Interviewer: A tryptophan sits on one of the helices at this site on our target, a DUF2017 family protein from Acidimicrobiia.

The target sequence is: MPGARFRPGPDGIRVNLRDHERAGLAAILEQFRQLLVGGKDPSLLRFQPPVHIHDRRASDEFWEMTGDSLLRHRLEAIDTVEAGLDGAPLDDDGVAAWMQTINSVRLYLGNTLEVGAATFNPPQEGEQPQEAARYVLYEWLGGLLDQLVAVAASDLPPGTDD

The starting binder, a nanobody numbered sequentially along its chain, is: QVQLVETGGGLVQAGGSLRLSCAASGRTFSSAQTAWFRQAPGTEREFVALILFFGYTGYADSVKGRFVISRDNDKNMAYLQMNSLKSEDTAIYYCGAAKPLLFNINTDPKAYDYWGQGTQVTVSS

Predicted starting complex, target first:
């Protein structure tokens, strides 16, 4: 069984990544921060002119979130993830920050791979090594979130210690 | 600054095996993309293998199935296990490291910022 990457604790969930995983994820987050600050995140391009132009409420919410407030929220979430990598326990807000940040990175990777396309086939390492590596990272990050969700669900008080 | 030192080269008969080591010193090695390249006289450096922090490994077609790259991040070491060696594997082997800018695989030697001095591998018939 691979080692658990998150552990429940008295102060919240603790990140239990191996040192090379922690350092690698921190490097990815630094690059993602740079991408967000530079305005070059392709996942944000999916929020260009709204698909729901006849849905005024959805359009207004999108535009209100594309300014400084959306960027600030994403950068704060990255800060929270980095604190968890440095040992800070994750409360409910910390778990949400992890899910939001890691999913944002996955959206970036998925857009470059066209994961949602109807004709998508997972890249083969011998055919497209760039895409294959990005897909493996995409899946690795998804597995990380799956573990976090499982630990967060089990962190509820047990009903069996009567 | 990262400094890299390759060891483990030498003379070996065709069909034999060698294990190359790349020792890294300086700042964090574990966040870098690590790769092996090789250069025969009169050629440019040629990609051999790479390893990424999440465990992805990639190989040049000419070595696939014969060479295995691995890394020990606790010791700041990367390894290249070379099996079933052929005379065309004769080259100076270099360990390279790159800072990740955006996640991307790089098989172009120009993408690597740090290099060791190289270790000679000679495969005799």
């Amino acid at each position: 069984m691979p080692g658990a990457r998150f552990r429940p604790g008295p102060d919240g969930i603790r990140v239990n990544l191996r040192d090379h995983e922690r350092a690698g994820l921190a490097a990815i987050l630094e690059q993602f921060r740079q991408l967000l600050v530079g305005g070059k995140d392709p996942s944000l391009l999916r929020f260009q002119p709204p698909v729901h132009i006849h849905d005024r409420r959805a359009s207004d919410e999108f535009w209100e979130m594309t300014g400084d407030s959306l960027l600030r929220h994403r950068l704060e979430a990255i800060d929270t993830v980095e604190a968890g990598l440095d040992g800070a326990p994750l409360d409910d807000d910390g778990v949400a920050a992890w899910m939001q940040t890691i999913n944002s990175v996955r959206l970036y990777l998925g857009n470059t791979l066209e994961v949602g396309a109807a004709t998508f086939n997972p890249p083969q390492e011998g055919e497209q090594p760039q895409e294959a590596a990005r897909y493996v990272l995409y899946e690795w990050l998804g597995g990380l979130l799956d573990q976090l969700v499982a630990v967060a669900a089990s962190d509820l008080p047990p009903g069996t210690d009567d | 600054q990262v400094q890299l030192v390759e060891t483990g080269g030498g003379l070996v008969q065709a069909g034999g095996s060698l294990r190359l080591s790349c020792a890294a010193s300086g700042r964090t090695f574990s966040s870098a993309q690590t790769a092996w390249f090789r250069q025969a006289p009169g050629t440019e450096r040629e990609f051999v293998a790479l390893i990424l922090f999440f465990g992805y490994t990639g190989y040049a077609d000419s070595v696939k199935g014969r060479f295995v790259i691995s890394r020990d991040n606790d010791k700041n070491m990367a390894y290249l296990q070379m099996n079933s060696l052929k005379s065309e594997d004769t080259a100076i082997y270099y360990c390279g490291a790159a800072k990740p800018l955006l996640f991307n695989i790089n098989t172009d030697p120009k993408a690597y910022d740090y290099w060791g001095q190289g270790t000679q591998v000679t495969v005799s018939s």

Designer: That is target Trp140. Every structure and binding effect we discuss is computed, not measured.

Interviewer: Binder Ser30 grazes target His20 and Ala23, Phe53 rests against Gly24, Leu25, Ile28 and Trp140, and Phe103 against Arg134 and Leu137. How does predicted affinity change with S30D, F53L and F103L?

Designer: Predicted affinity falls, so the starting design remains the parent, our best so far. Binder Leu53 keeps only target Gly24, Leu103 shifts toward Tyr108 and Leu109, and Asp30 stays peripheral. Lost aromatic surface is a plausible cause, though no replacement is isolated.

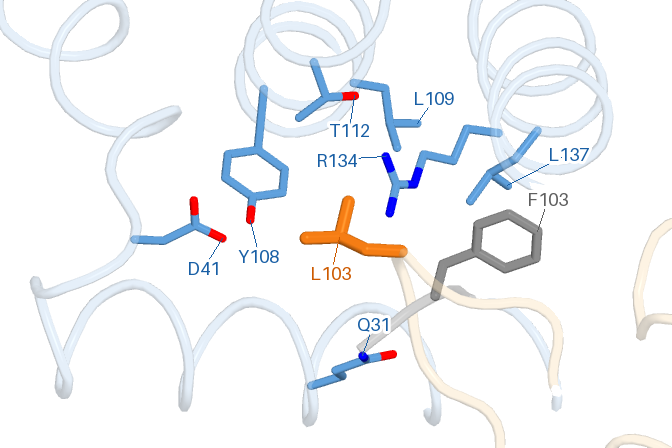
F103L is shown near target Tyr108, Leu109 and Arg134, with the old side chain gray, the new orange and target residues blue. Dashes in these pictures mark polar contacts in a single prediction; the text counts only contacts that most of the models share.

Interviewer: In the binder's CDR2 loop, Phe54 contacts target Val136, Leu137 and Trp140, Tyr56 covers Ala132, Ala133 and Val136, and Thr57 brushes Glu125. Do F54I, Y56R and T57G improve or worsen binding?

Designer: Neither; the prediction looks neutral, and the parent stays. Binder Ile54 loses target Leu137, and Arg56 keeps only Val136. New packing by binder Phe47, Leu52 and Phe53 may compensate.

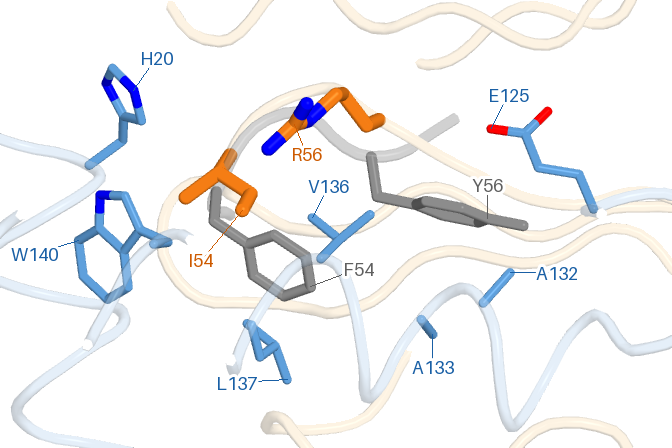
F54I and Y56R are shown with target Ala133, Val136 and Trp140.

Interviewer: In CDR3, binder Pro100 touches target Ala27 and makes a backbone hydrogen bond to Gln31, which binder Leu101 grazes. Would P100V and L101P, with Y56D over the target's alanine pair, leave binding unaffected?

Designer: No, predicted binding drops sharply, and no reliable bound arrangement emerges. A charge on that nonpolar patch could be costly, and moving a proline could reshape the loop.

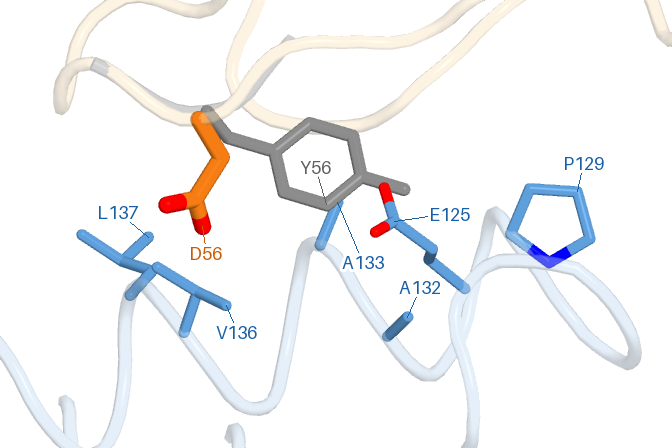
Y56D is overlaid on the parent's pose beside target Ala132, Ala133 and Val136.

Interviewer: Binder Ile105 contacts target Pro129, Gln130 and Ala133. Is I105N an improvement when combined with F53N beside target Trp140 and Y56W over the alanines?

Designer: No, it's a large predicted step backward, with no dependable placement on the target. Two hydrophobic contact residues become small and polar, which probably removes useful packing.

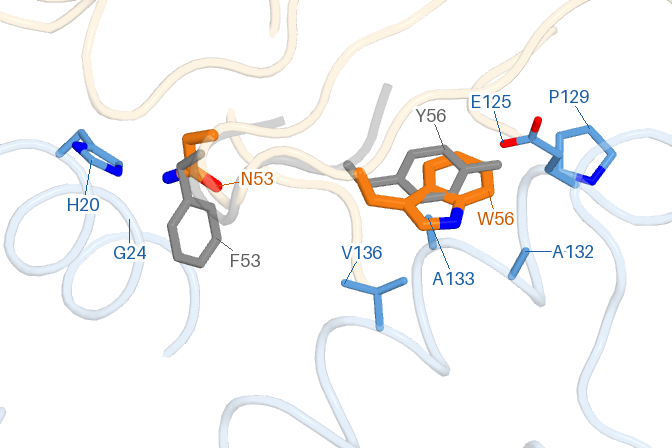
Y56W and F53N are shown with target Gly24, Ala133 and Val136.

Interviewer: Binder Ser31, in CDR1, lies against target Ala23. What does S31G do to affinity?

Designer: Predicted affinity rises, and this variant becomes the parent. Gly31 only skims target His20, Ala23 and Gly24, so added contact doesn't explain the gain. Glycine may let the loop settle more comfortably against the helix.

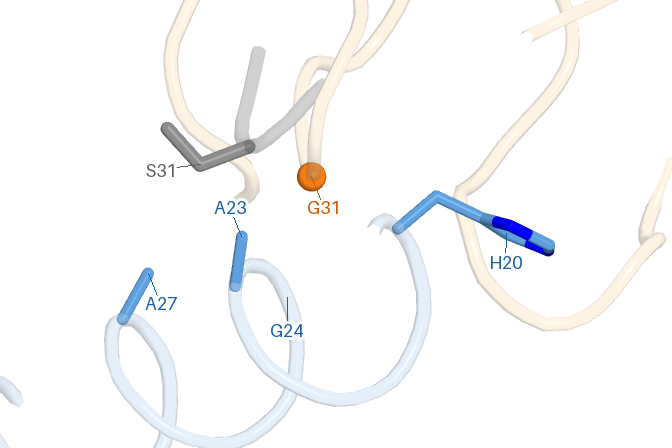
S31G is shown beside target His20, Ala23 and Gly24.

Interviewer: Binder Phe53 and Phe54 both meet target Trp140, while Gly58 hardly reaches Glu125. Do F53W, F54Y and G58Y help or hurt?

Designer: They improve predicted binding, and all three carry forward. Binder Trp53 keeps the old contacts and adds target Glu21 and Leu137. Tyr54 adds a hydrogen bond to the backbone of target Ala133, and Tyr58 lies against target Glu125 and Pro129. The larger side chains probably cover the site more fully, but their contributions can't be separated.

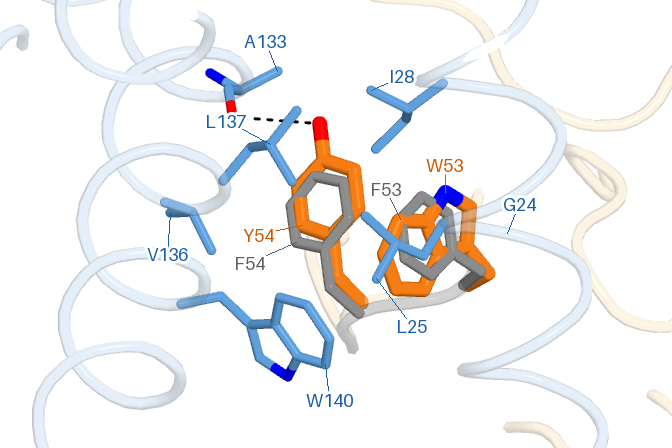
F53W and F54Y are shown with target Gly24, Ala133, Leu137 and Trp140.

Interviewer: Binder Tyr56 now also hydrogen-bonds to the backbone of target Pro129, while binder Asn104 touches Gln130 and bonds to Arg134. Is it true that Y56R and N104F leave binding unchanged?

Designer: No, predicted binding drops steeply, leaving no trustworthy pose. Phenylalanine cannot make asparagine's side-chain hydrogen bonds, and arginine may suit the alanine patch poorly. Still, Y56R appears in an earlier neutral variant, so it can't simply take the blame.

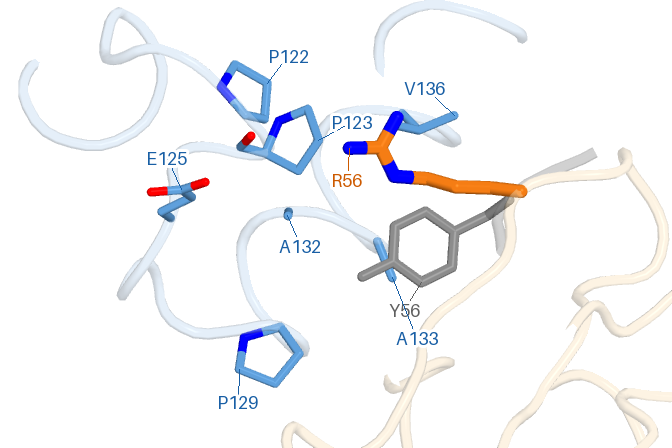
Y56R is shown near target Glu125, Pro129 and Ala133.

Interviewer: Binder Trp53 spans target Glu21, Gly24, Leu25, Ile28, Leu137 and Trp140. Is W53L an improvement over the parent?

Designer: No, it's a big step backward in the prediction. Leu53 reaches only target Gly24. Since this replacement comes alone, it suggests that being hydrophobic is not enough here: the broad ring seems necessary to bridge the two helices.

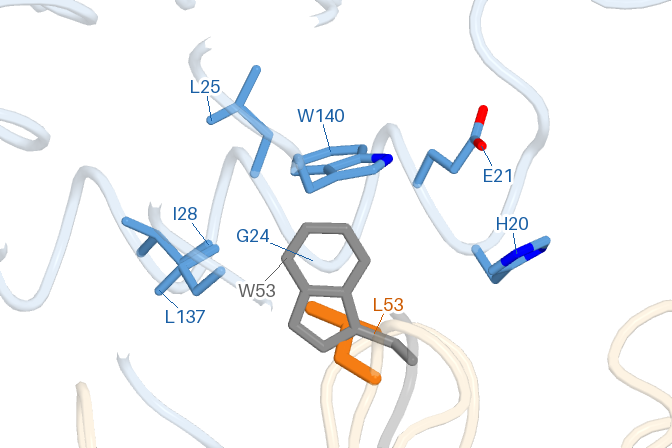
W53L is shown among target Gly24, Leu25, Leu137 and Trp140.

Interviewer: Binder Tyr56 covers the alanine patch, Tyr59 grazes target Glu125, and Leu101 skims Ile28 and Gln31. Describe the effect of Y56W, Y59E and L101F.

Designer: Predicted affinity holds steady, so the parent stays. Binder Trp56 adds packing against target Glu125 and Pro129 but lacks tyrosine's hydrogen bond, while Glu59 and Phe101 offer little contact. Trp53 loses target Leu25 and Ile28, so gains and losses may cancel.

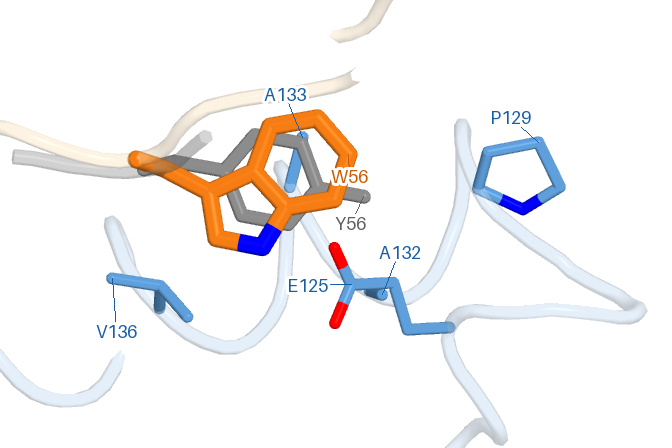
Y56W is shown with target Glu125, Pro129 and Val136.

Interviewer: Binder Gly31 skims target His20, Ala23 and Gly24, and Trp53 bridges the helices. Do G31N and W53R improve or worsen binding?

Designer: They greatly worsen predicted binding, and no convincing complex forms. Arginine would put a charge where the ring meets largely nonpolar surface, and asparagine may crowd the neighboring helix.

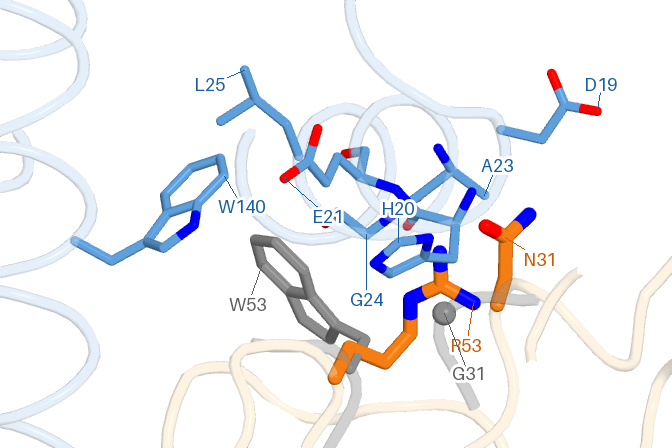
W53R and G31N are overlaid on the parent's pose near target His20, Gly24 and Trp140.

Interviewer: Binder Leu52 lightly contacts target Ala133, and Phe103 now rests on target Leu109. Would L52Y and F103D leave binding unaffected?

Designer: No, binding is expected to drop. Binder Tyr52 stays marginal, while Asp103 hydrogen-bonds to target Tyr108 and, through its backbone, Arg134, but loses Leu109. Those bonds may not repay the lost packing and the cost of stripping water from a carboxylate.

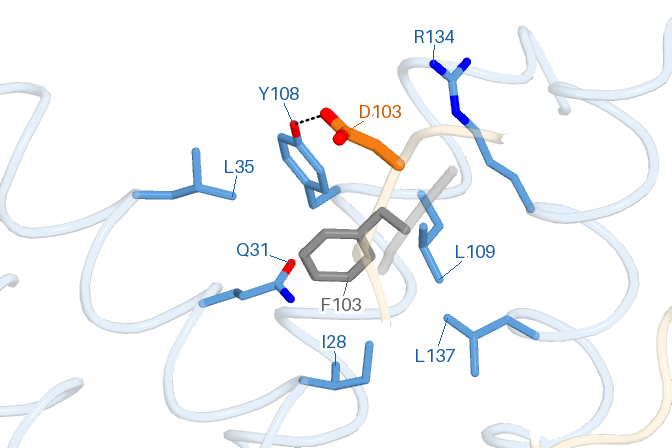
F103D is shown with target Tyr108, Leu109 and Arg134.

Interviewer: Binder Tyr54 bonds to target Ala133 and contacts Val136, Leu137 and Trp140, while Tyr59 brushes Glu125. Is the Y54N and Y59V variant an improvement?

Designer: No, it's predicted to be far weaker. Binder Asn54 scarcely reaches target Val136 and Leu137, and Val59 makes no lasting contact. Losing the ring and hydrogen bond at 54 is the likelier cause, though it isn't isolated.

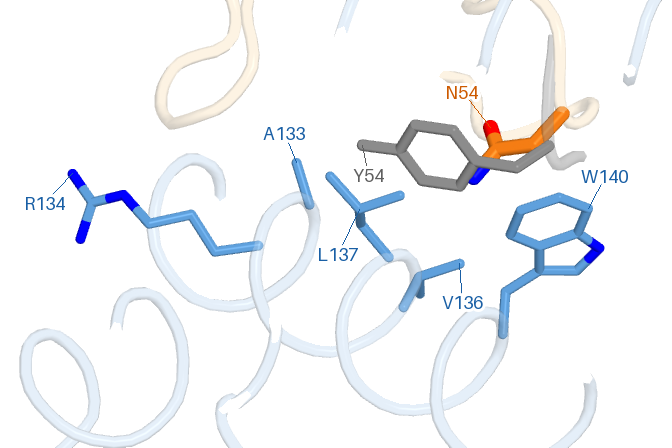
Y54N is shown beside target Ala133, Val136, Leu137 and Trp140.

Interviewer: Binder Tyr56 bonds to target Pro129 from the alanine patch, and Pro100 sits against target Ala27. How does affinity respond to Y56V and P100I?

Designer: Predicted affinity falls. Binder Val56 keeps only target Ala133 and Val136, and Ile100 trades Ala27 for a backbone hydrogen bond to Gln31. The binder's rings at 53, 54 and 58 each lose a contact too, suggesting a looser fit overall.

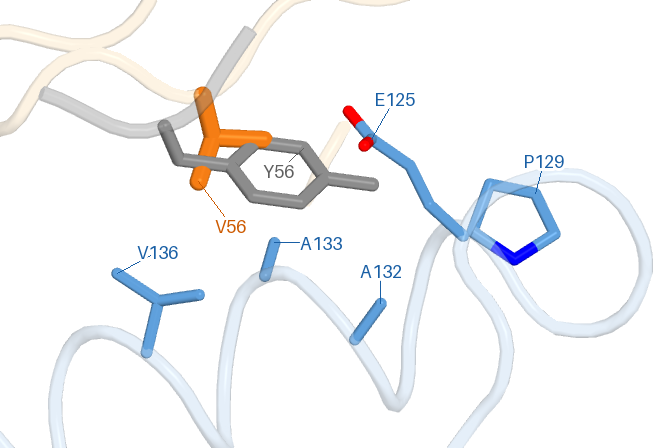
Y56V is shown with target Pro129, Ala133 and Val136.

Interviewer: Binder Trp53 reaches from target Gly24 to Trp140, and Leu101 grazes Ile28 and Gln31. Can you tell me whether W53I and L101S improve or worsen binding to the target?

Designer: They are predicted to worsen it severely. Binder Ile53 retains only target Gly24, and Ser101 just brushes Gln31. That echoes leucine at 53, so inadequate reach is again a likely reason.

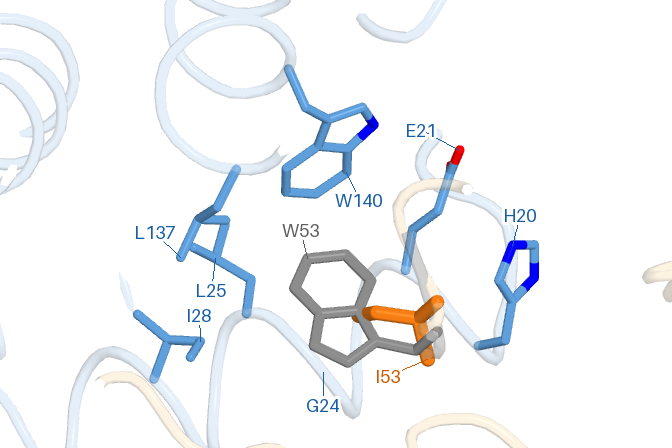
W53I is shown among target Gly24, Ile28, Leu137 and Trp140.

Interviewer: Binder Tyr56 has its hydrogen bond to target Pro129, and Tyr59 its faint contact with Glu125. Is it true that Y56F and Y59L make no difference?

Designer: No, predicted binding rises, and this becomes the parent. Binder Phe56 loses the bond, keeps the patch and adds target Glu125, which Leu59 only grazes. Binder Leu102 and Phe103 gain target Tyr108 and Thr112, respectively, so the benefit may be indirect.

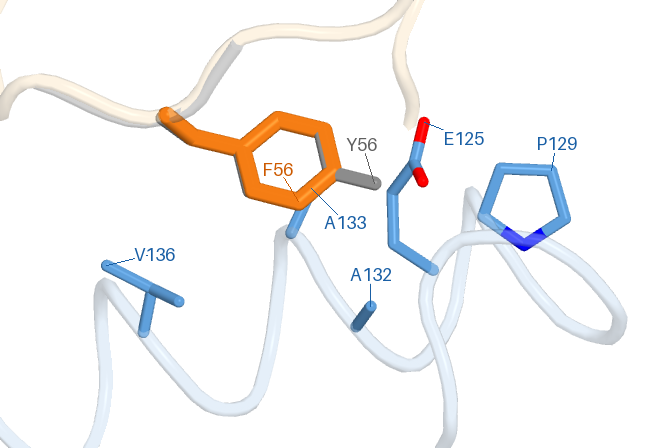
Y56F is shown near target Glu125, Pro129 and Ala132.

Interviewer: Binder Phe56 contacts target Glu125, Ala132, Ala133 and Val136, whereas Lys99 has no stable target contact. Does F56Y with K99Y beat the parent?

Designer: No, it's a predicted step backward. Binder Tyr56 regains the bond to target Pro129, and Tyr99 finds no steady partner. Binder Trp53, Pro100 and Phe103 each lose a contact, perhaps because the loops shift.

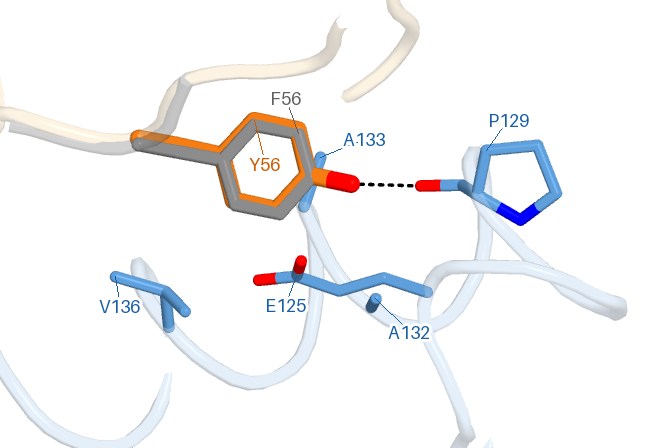
F56Y is shown with target Glu125, Pro129 and Ala133.

Interviewer: Binder Thr28 makes no consistent target contact, and Asn104 now only skims target Gln130 and Arg134. What change follows from T28G and N104T?

Designer: Predicted affinity stays about level, and the parent is kept. Binder Gly28 remains uninvolved and Thr104 grazes target Gln130, so there is apparently little contact to lose.

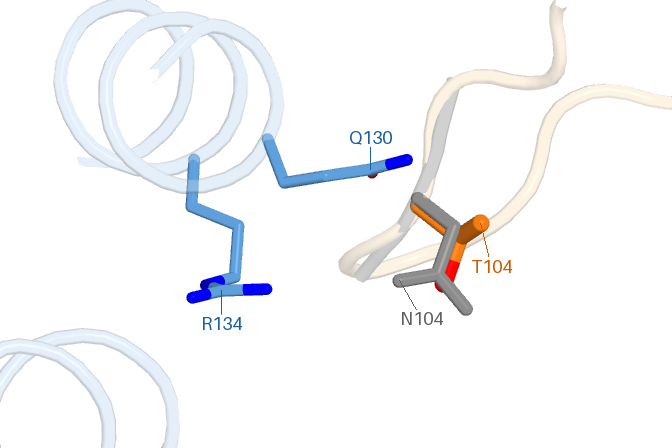
N104T is shown beside target Gln130 and Arg134.

Interviewer: With binder Phe56 on target Glu125 and the alanine patch, does F56Y alone improve or worsen binding?

Designer: Neither; it's predicted to be neutral, and Phe56 stays. Tyrosine keeps the packing and restores the bond to target Pro129, with no evident benefit. By inference, K99Y explains the earlier loss and Y59L may underlie the gain before it, though direct contacts explain neither.

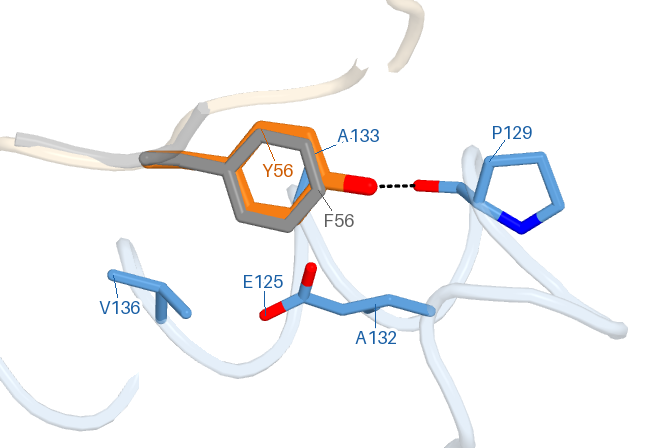
F56Y is shown against target Pro129, Ala132 and Val136.

Interviewer: Which design is best overall?

Designer: The one carrying S31G, F53W, F54Y, Y56F, G58Y and Y59L. Its predicted binding is far better than the starting design's, and its interface is modelled with confidence.

Its sequence is: QVQLVETGGGLVQAGGSLRLSCAASGRTFSGAQTAWFRQAPGTEREFVALILWYGFTYLADSVKGRFVISRDNDKNMAYLQMNSLKSEDTAIYYCGAAKPLLFNINTDPKAYDYWGQGTQVTVSS

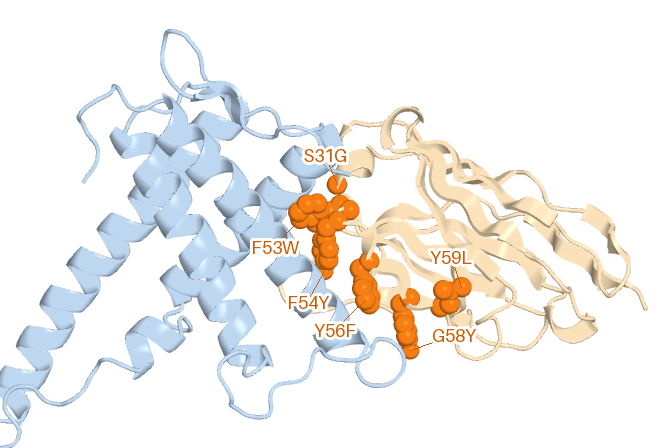
The whole final complex shows the target in pale blue and the binder in pale orange, with side chains that differ from the start as orange spheres.

Interviewer: What does this target want from a binder?

Designer: The predictions favor an aromatic CDR2. Binder Trp53 bridges target Gly24 and Leu25 to Leu137 and Trp140, and has the clearest individual support. Tyr54 combines packing with a hydrogen bond to the target backbone, phenylalanine or tyrosine at 56 covers the alanine patch, and Tyr58 reaches target Glu125 and Pro129. In CDR1, glycine is favored over serine at 31.

In the modelled CDR3, the nonpolar Pro100, Leu102, Phe103 and Ile105 supply packing, while their backbones bond to target Gln31, Arg134 and Gln130. The binder's framework adds salt bridges from Lys64 to target Glu125 and from Asp74 to target Arg18, plus a hydrogen bond from Asn73 to target His20.

The predictions disfavor smaller or charged side chains at binder position 53. Less certainly, because the replacements come in groups, they disfavor a small polar residue at 54, losing the ring at 103, and replacing Lys99 or Pro100.